A phenylalanine on one of the target's helices is ringed by side chains from two helices of the binder. It marks one end of a largely hydrophobic site on a DUF721 domain-containing protein from Thermotogaceae. The binder is a helical minibinder of 83 residues. Every structure here is a prediction, and every shift in binding is a model's assessment of that structure rather than a measurement.

Target sequence: MKKLSDVLEGLTRHNPFFKQLKLRLVVSDLSGVLGESLARHCRFLAFSNGTVFFACDSDLWLTEARFMSRKIAEKINEKLGEKMVNDVVFRRDRNGDRL

Starting binder: SEEEELEELEEEVAEELEELEENESAIEIMVKIVFALLAMPTPEAIISFIRKIIRKVRRLKVKNPDQKEIVSALFELIEELQQ

Here is the predicted structure of the unmutated complex.
Amino acid sequence: MKKLSDVLEGLTRHNPFFKQLKLRLVVSDLSGVLGESLARHCRFLAFSNGTVFFACDSDLWLTEARFMSRKIAEKINEKLGEKMVNDVVFRRDRNGDRL
Amino acid sequence: SEEEELEELEEEVAEELEELEENESAIEIMVKIVFALLAMPTPEAIISFIRKIIRKVRRLKVKNPDQKEIVSALFELIEELQQ
């Protein structure tokens, strides 16, 4: 029997659903994608039309995150092994307790 | 204990599948399933868990396109694991 990781990687190459799944798995490691500080203050919202959306819990962290947007997009694509992410957008949480 | 945790995850996944139209996409449920599968000690345990989830999804009264995507993905996983 094959290893699960090898099977998932193989399916990702040819199956759009598994490509979306891999992206979601990559972004679930927030510290690996955002760095330790931003990971504590931001959360994943969505991926749509080549754009990954995150929410941050304060204006200060939002400003820092927006400055890093291009580097974060590049990090995600590097971990995916292909360019799926064209933009990363950060929003302010309108209500921090609605997560 | 480990078996109890896996049964609880199976029940959580089944409940979330029934509520897909309200709260979560197929991708979010599959993330939870993959994390559970990565924690399993053997390929046989992985395949057994996947079959249990497929059976639970097939018993759901509500037919949802996201349910079909999950089942299709799970069948592809089994097929590839057994090669």

The phenylalanine is the target's F17. The binder's second helix runs from it along target L21, R24 and L25, the third covers target M1 and L4, and the fourth follows target F18, L11 and V7 back to K2. Each mutant is built on the reference, the best design so far, which at first is the starting binder.

V57T leaves computed binding about where it was. Position 57 lies in the binder's third helix, and neither valine nor the similarly shaped but more polar threonine keeps in touch with the target. The change is not kept.

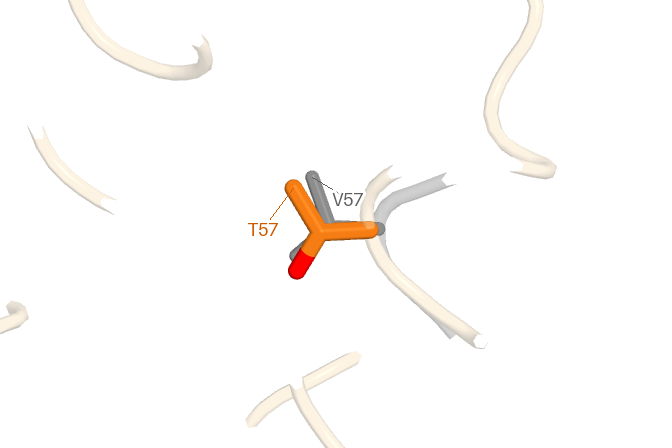
V57T, with the old side chain in gray and the new in orange; target residues, blue in these close-ups, are too distant to appear. These views use one predicted model apiece and draw its polar contacts as dashes; the discussion ignores those that don't recur across predictions.

A26R/E28S is predicted to weaken binding sharply. In the second helix, arginine still meets target F17 as alanine did, but serine offers target R24 only a hydrogen bond where glutamate lay against it and formed a salt bridge. Binder I27 also loses target Q20 and L21. Both changes make the binder more positive near an arginine, a plausible cost, though their shares cannot be separated.

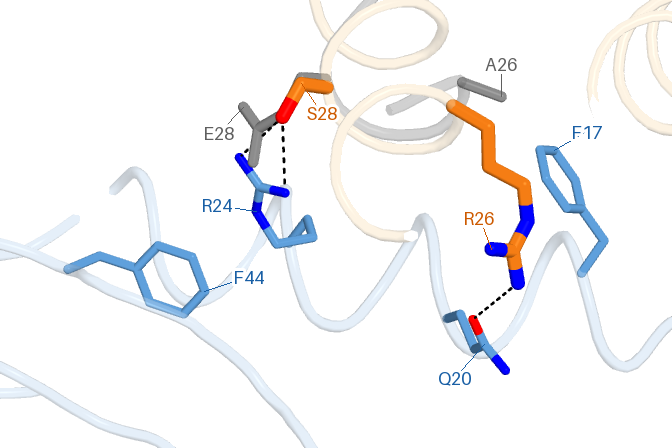
A26R/E28S with target F17, Q20, R24 and F44.

With L77M/L81F, the modelled interface improves. Both positions are in the fourth helix. Methionine keeps leucine's contacts with target L11 and F18 while giving up L8. Phenylalanine lies against target K2, L4 and V7, though the backbone hydrogen bond to K2 is lost, and binder E44 now reaches target M1. A flexible chain and a broad ring may fit this hydrophobic stretch better than the leucines, but neither can take the credit alone. This mutant becomes the reference.

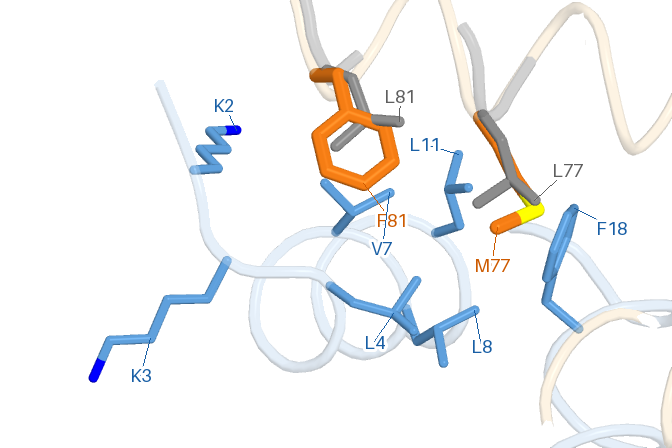
L77M/L81F with target K2, K3, L4, V7, L8, L11 and F18.

A73L makes computed binding go down. Leucine touches target F17 and F18 from the fourth helix just as alanine did, but the surroundings shift. Contacts appear with target G10, L21 and S28, while binder I27 and E28 both let go of target R24, salt bridge included. The extra bulk probably nudges the binder into a less favorable position.

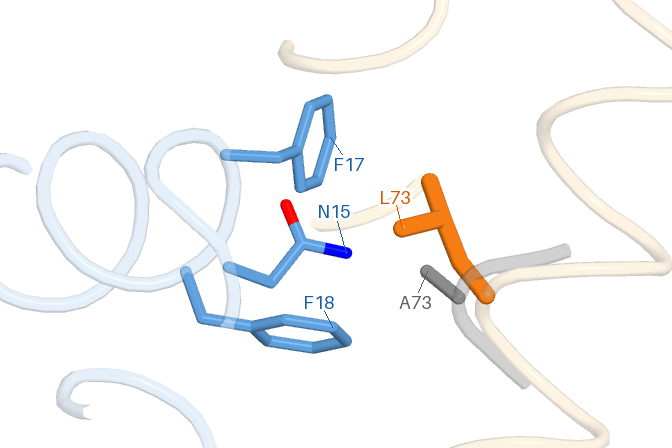
A73L with target N15, F17 and F18.

The E44L mutant is far less likely to bind, by the model. In the reference, this third-helix glutamate rests against target M1; with leucine, the model cannot place the binder reliably. Glutamate may suit the positively charged start of the target chain, but so modest a contact does not explain so large a loss.

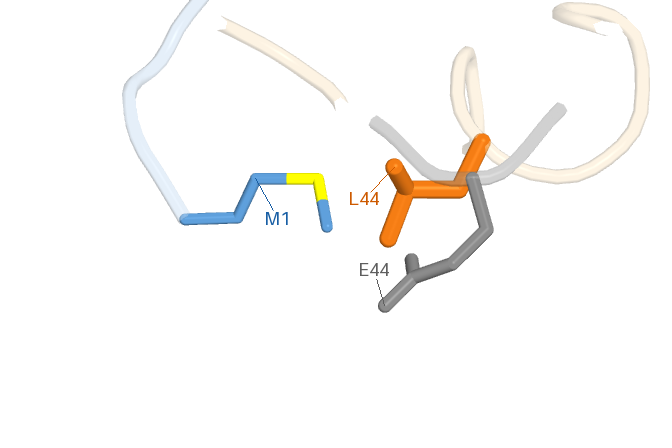
E44L, laid onto the reference's pose, with target M1.

I47L/E80P is predicted to diminish binding greatly, and no dependable complex emerges. In the reference, I47 touches target M1, while E80 forms a salt bridge with target K2 and lies along V7 and L11. Proline removes the charge and tends to break helices, so damage to the fourth helix is a reasonable suspicion, although I47L may contribute.

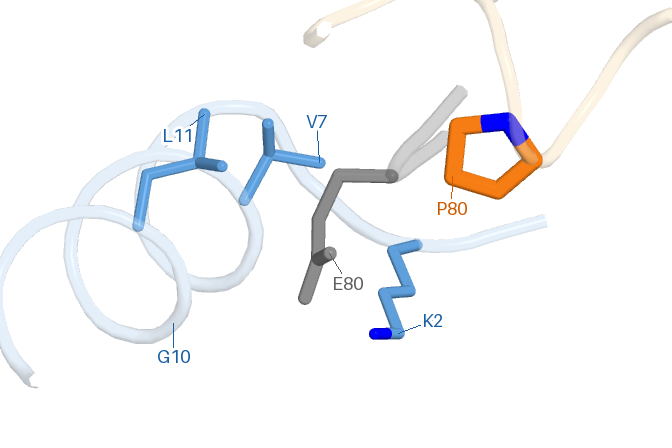
E80P, laid onto the reference's pose, with target K2, V7, G10 and L11.

Under I27L/P43L, the modelled interface deteriorates badly. Leucine at 27 keeps target F17, Q20 and L21 but misses R24. In the third helix, P43 lay against target M1, whereas its replacement only grazes K2, and binder E44 and I47 lose M1 as well. The binder thus loosens at both ends of the site.

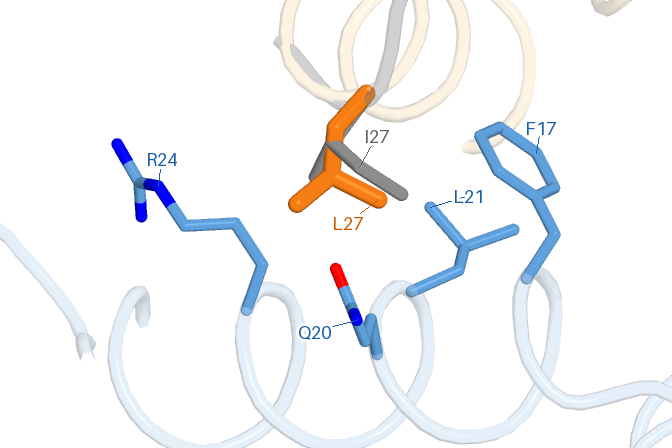
I27L with target F17, Q20, L21 and R24.

F81V is predicted to weaken binding. Valine keeps target V7 and restores the backbone hydrogen bond to K2, but it no longer covers K2 or L4 as the ring did. Binder M77 also slips off target L11, while binder F35 picks up target S28. Hydrophobic reach at 81 appears to be worth more than the recovered hydrogen bond.

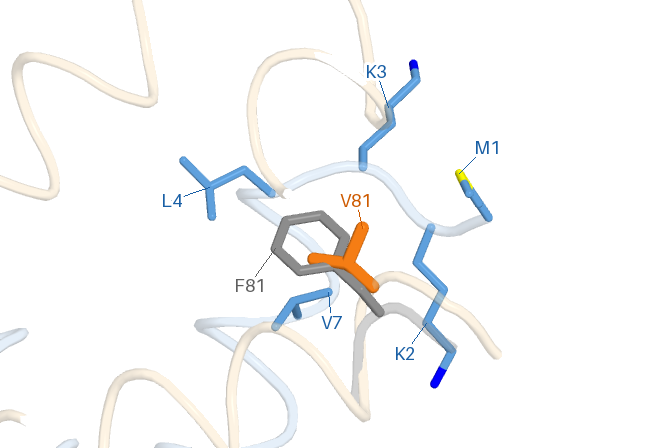
F81V with target M1, K2, K3, L4 and V7.

F35H/E69K has little effect on computed binding. In the second helix, histidine trades phenylalanine's contact with target L25 for a hydrogen bond to target S28. In the fourth, lysine only brushes target F17, which glutamate lay against. These edge positions may be tolerant, or the effects may cancel. The reference stands.

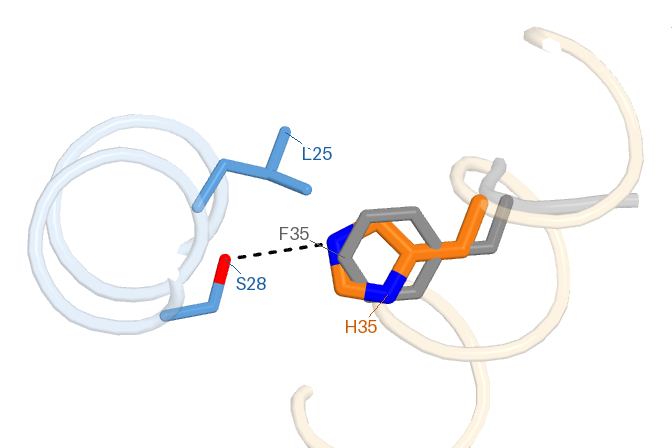
F35H with target L25 and S28.

I27L by itself is less likely to bind, by the model. Leucine again holds target F17, Q20 and L21 without reaching R24. Binder E28 also loses R24 and its salt bridge, and binder V31 loses target L25. The two isomers are about equally hydrophobic, which suggests that shape matters: isoleucine branches closer to the backbone and may seat the second helix better.

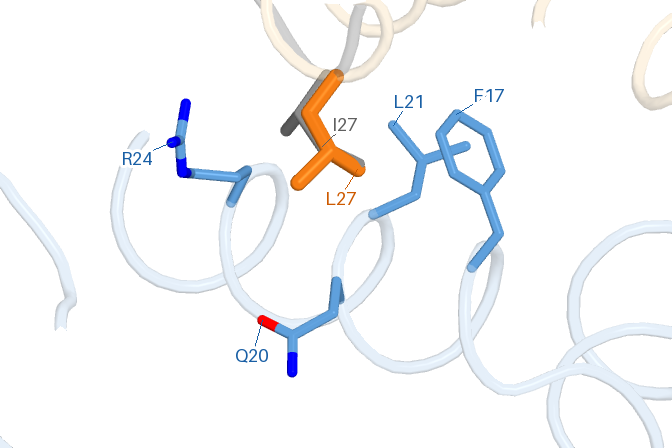
I27L with target F17, Q20, L21 and R24.

I46Q is predicted to boost binding. In the reference, this third-helix isoleucine has only a glancing contact with target L4. Glutamine settles against that leucine, and binder F81 gains the backbone hydrogen bond to target K2. Although its tip is polar, glutamine has a longer, flexible stem that can lie along a hydrophobic neighbor, which may let this end of the interface close more snugly. The reference now carries I46Q/L77M/L81F.

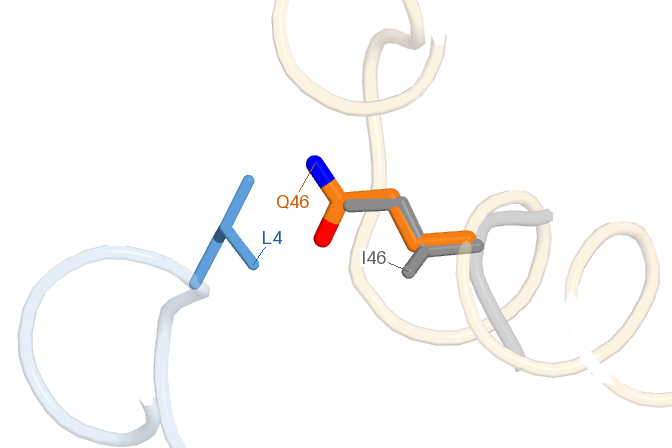
I46Q with target L4.

R59N makes no real difference to predicted binding. Neither arginine nor asparagine has a lasting target contact from this third-helix position, so the lost charge has no obvious partner to miss. The reference keeps its arginine.

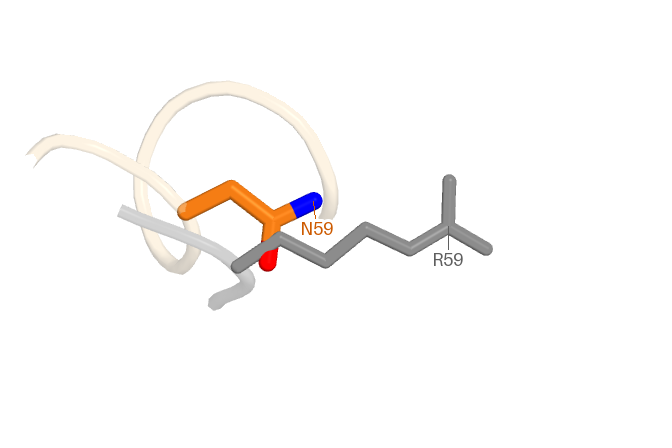
R59N, with no target residue near enough to be drawn.

For I27L/E80S, computed binding goes down. Leucine retains all of isoleucine's partners this time, including target R24, although binder E28 no longer lies as closely along that arginine. Serine at 80 still touches target V7 and L11 but cannot form the salt bridge with K2. This mutant alone cannot show which change is responsible.

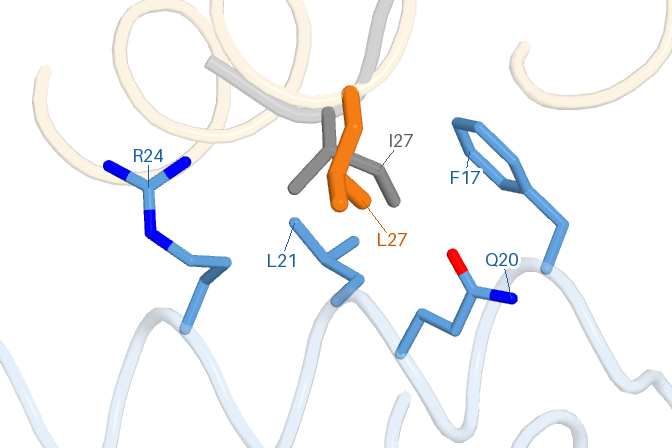
I27L with target F17, Q20, L21 and R24.

E80S on its own leaves the modelled interface about as good as before, and is not adopted. Serine again keeps target V7 and L11 and forfeits the salt bridge to K2. That bridge seems dispensable, perhaps because water competes for charges at the rim. The comparison points to I27L as the main liability in the preceding pair.

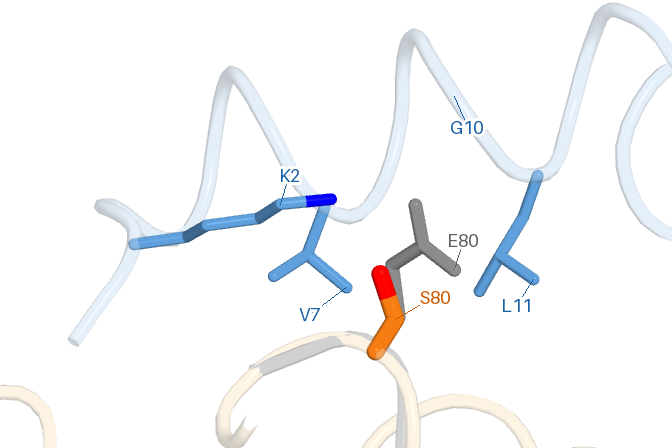
E80S with target K2, V7, G10 and L11.

E28Y/A73L is predicted to diminish binding. Tyrosine hardly meets target R24 and has no negative charge for the salt bridge. Leucine at 73 stays on target F17 and F18, and contacts rearrange around it: binder V31 moves from target L25 to L21, binder E80 gains target G10, and binder M30 and M77 lose target L21 and V7, respectively. A73L was unfavorable alone, so the tyrosine's own cost is unclear.

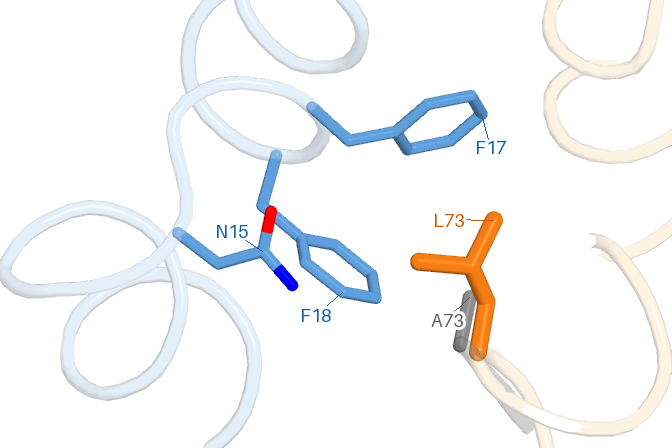
A73L with target N15, F17 and F18.

With I27L/Q82L, computed binding drops steeply, and the model finds no trustworthy arrangement of the chains. In the reference, I27 spans target F17, Q20, L21 and R24, while Q82, at the end of the fourth helix, has no regular partner. I27L alone cost less in an earlier reference, so Q82L may add to the damage, but the contacts do not show how.

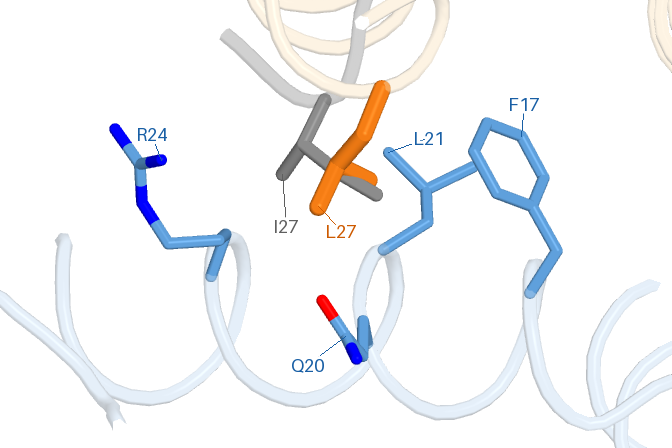
I27L with target F17, Q20, L21 and R24.

The modelled interface deteriorates with F35L/F81V. Leucine at 35 preserves the contact with target L25. Valine at 81 keeps target V7 and the backbone hydrogen bond to K2, but again fails to reach L4. Binder M77 shifts from target V7 and L11 to L8, and binder E28 eases away from target R24. The result resembles F81V alone, consistent with a need for bulk at 81.

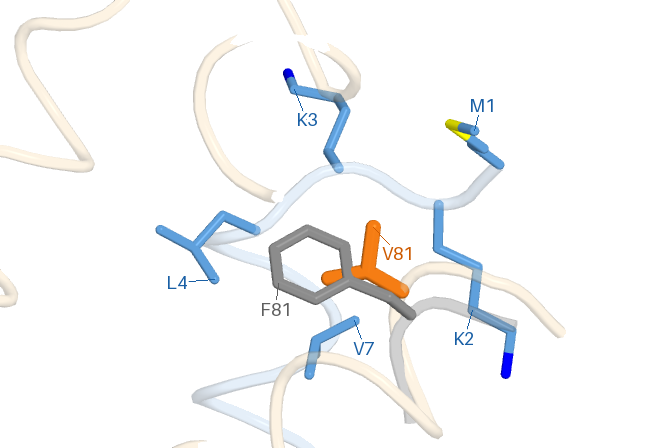
F81V with target M1, K2, K3, L4 and V7.

E76Y/M77D is much less likely to bind, by the model, and yields no convincing complex. In the reference, E76 hydrogen-bonds to target N15, and M77 nestles among target V7, L11 and F18. Burying aspartate there would strip water from a charge without supplying a partner. That is a likely cause, though the tyrosine's effect is not isolated.

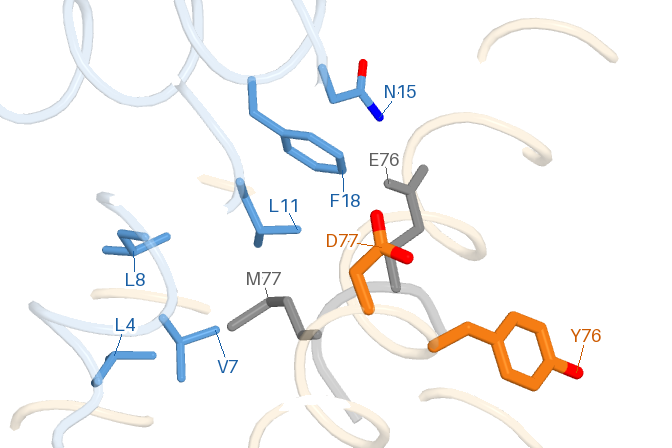
E76Y/M77D, laid onto the reference's pose, with target L4, V7, L8, L11, N15 and F18.

The best design overall is I46Q/L77M/L81F. It is predicted to bind more strongly than the starting binder, and its interface is modelled with confidence.

Final binder: SEEEELEELEEEVAEELEELEENESAIEIMVKIVFALLAMPTPEAQISFIRKIIRKVRRLKVKNPDQKEIVSALFEMIEEFQQ

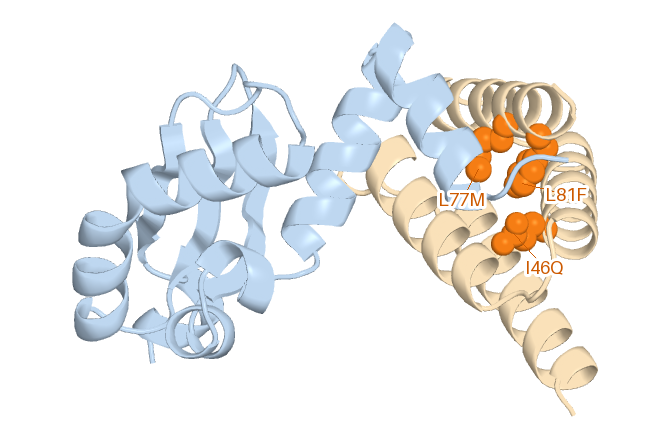
The final complex, with the target in pale blue, the binder in pale orange and the side chains that differ from the start as orange spheres.

The predictions favor a binder that covers this target's hydrophobic strip with closely fitted side chains. Around target F17, they prefer isoleucine at binder position 27 and a small alanine at 73, with leucine less suitable at either. Along target L4, V7, L11 and F18, they favor a flexible hydrophobic residue such as methionine at 77, a large ring at 81 and glutamine at 46. Binder M30, V31, V34, L37 and L38 complete the hydrophobic face, though they were never varied.

At the rim, the model supports keeping binder E28 opposite target R24, since several poorer mutants lose that salt bridge, and keeping E44, probably with P43, beside target M1. The salt bridge from position 80 appears optional, positions 35 and 69 show some latitude, and the changes at 57 and 59, away from the target, offer nothing. Valine at 81 and leucine at 44 are disfavored. On the less direct evidence of paired changes, so are proline at 80, a buried charge at 77 and added positive charge near target R24.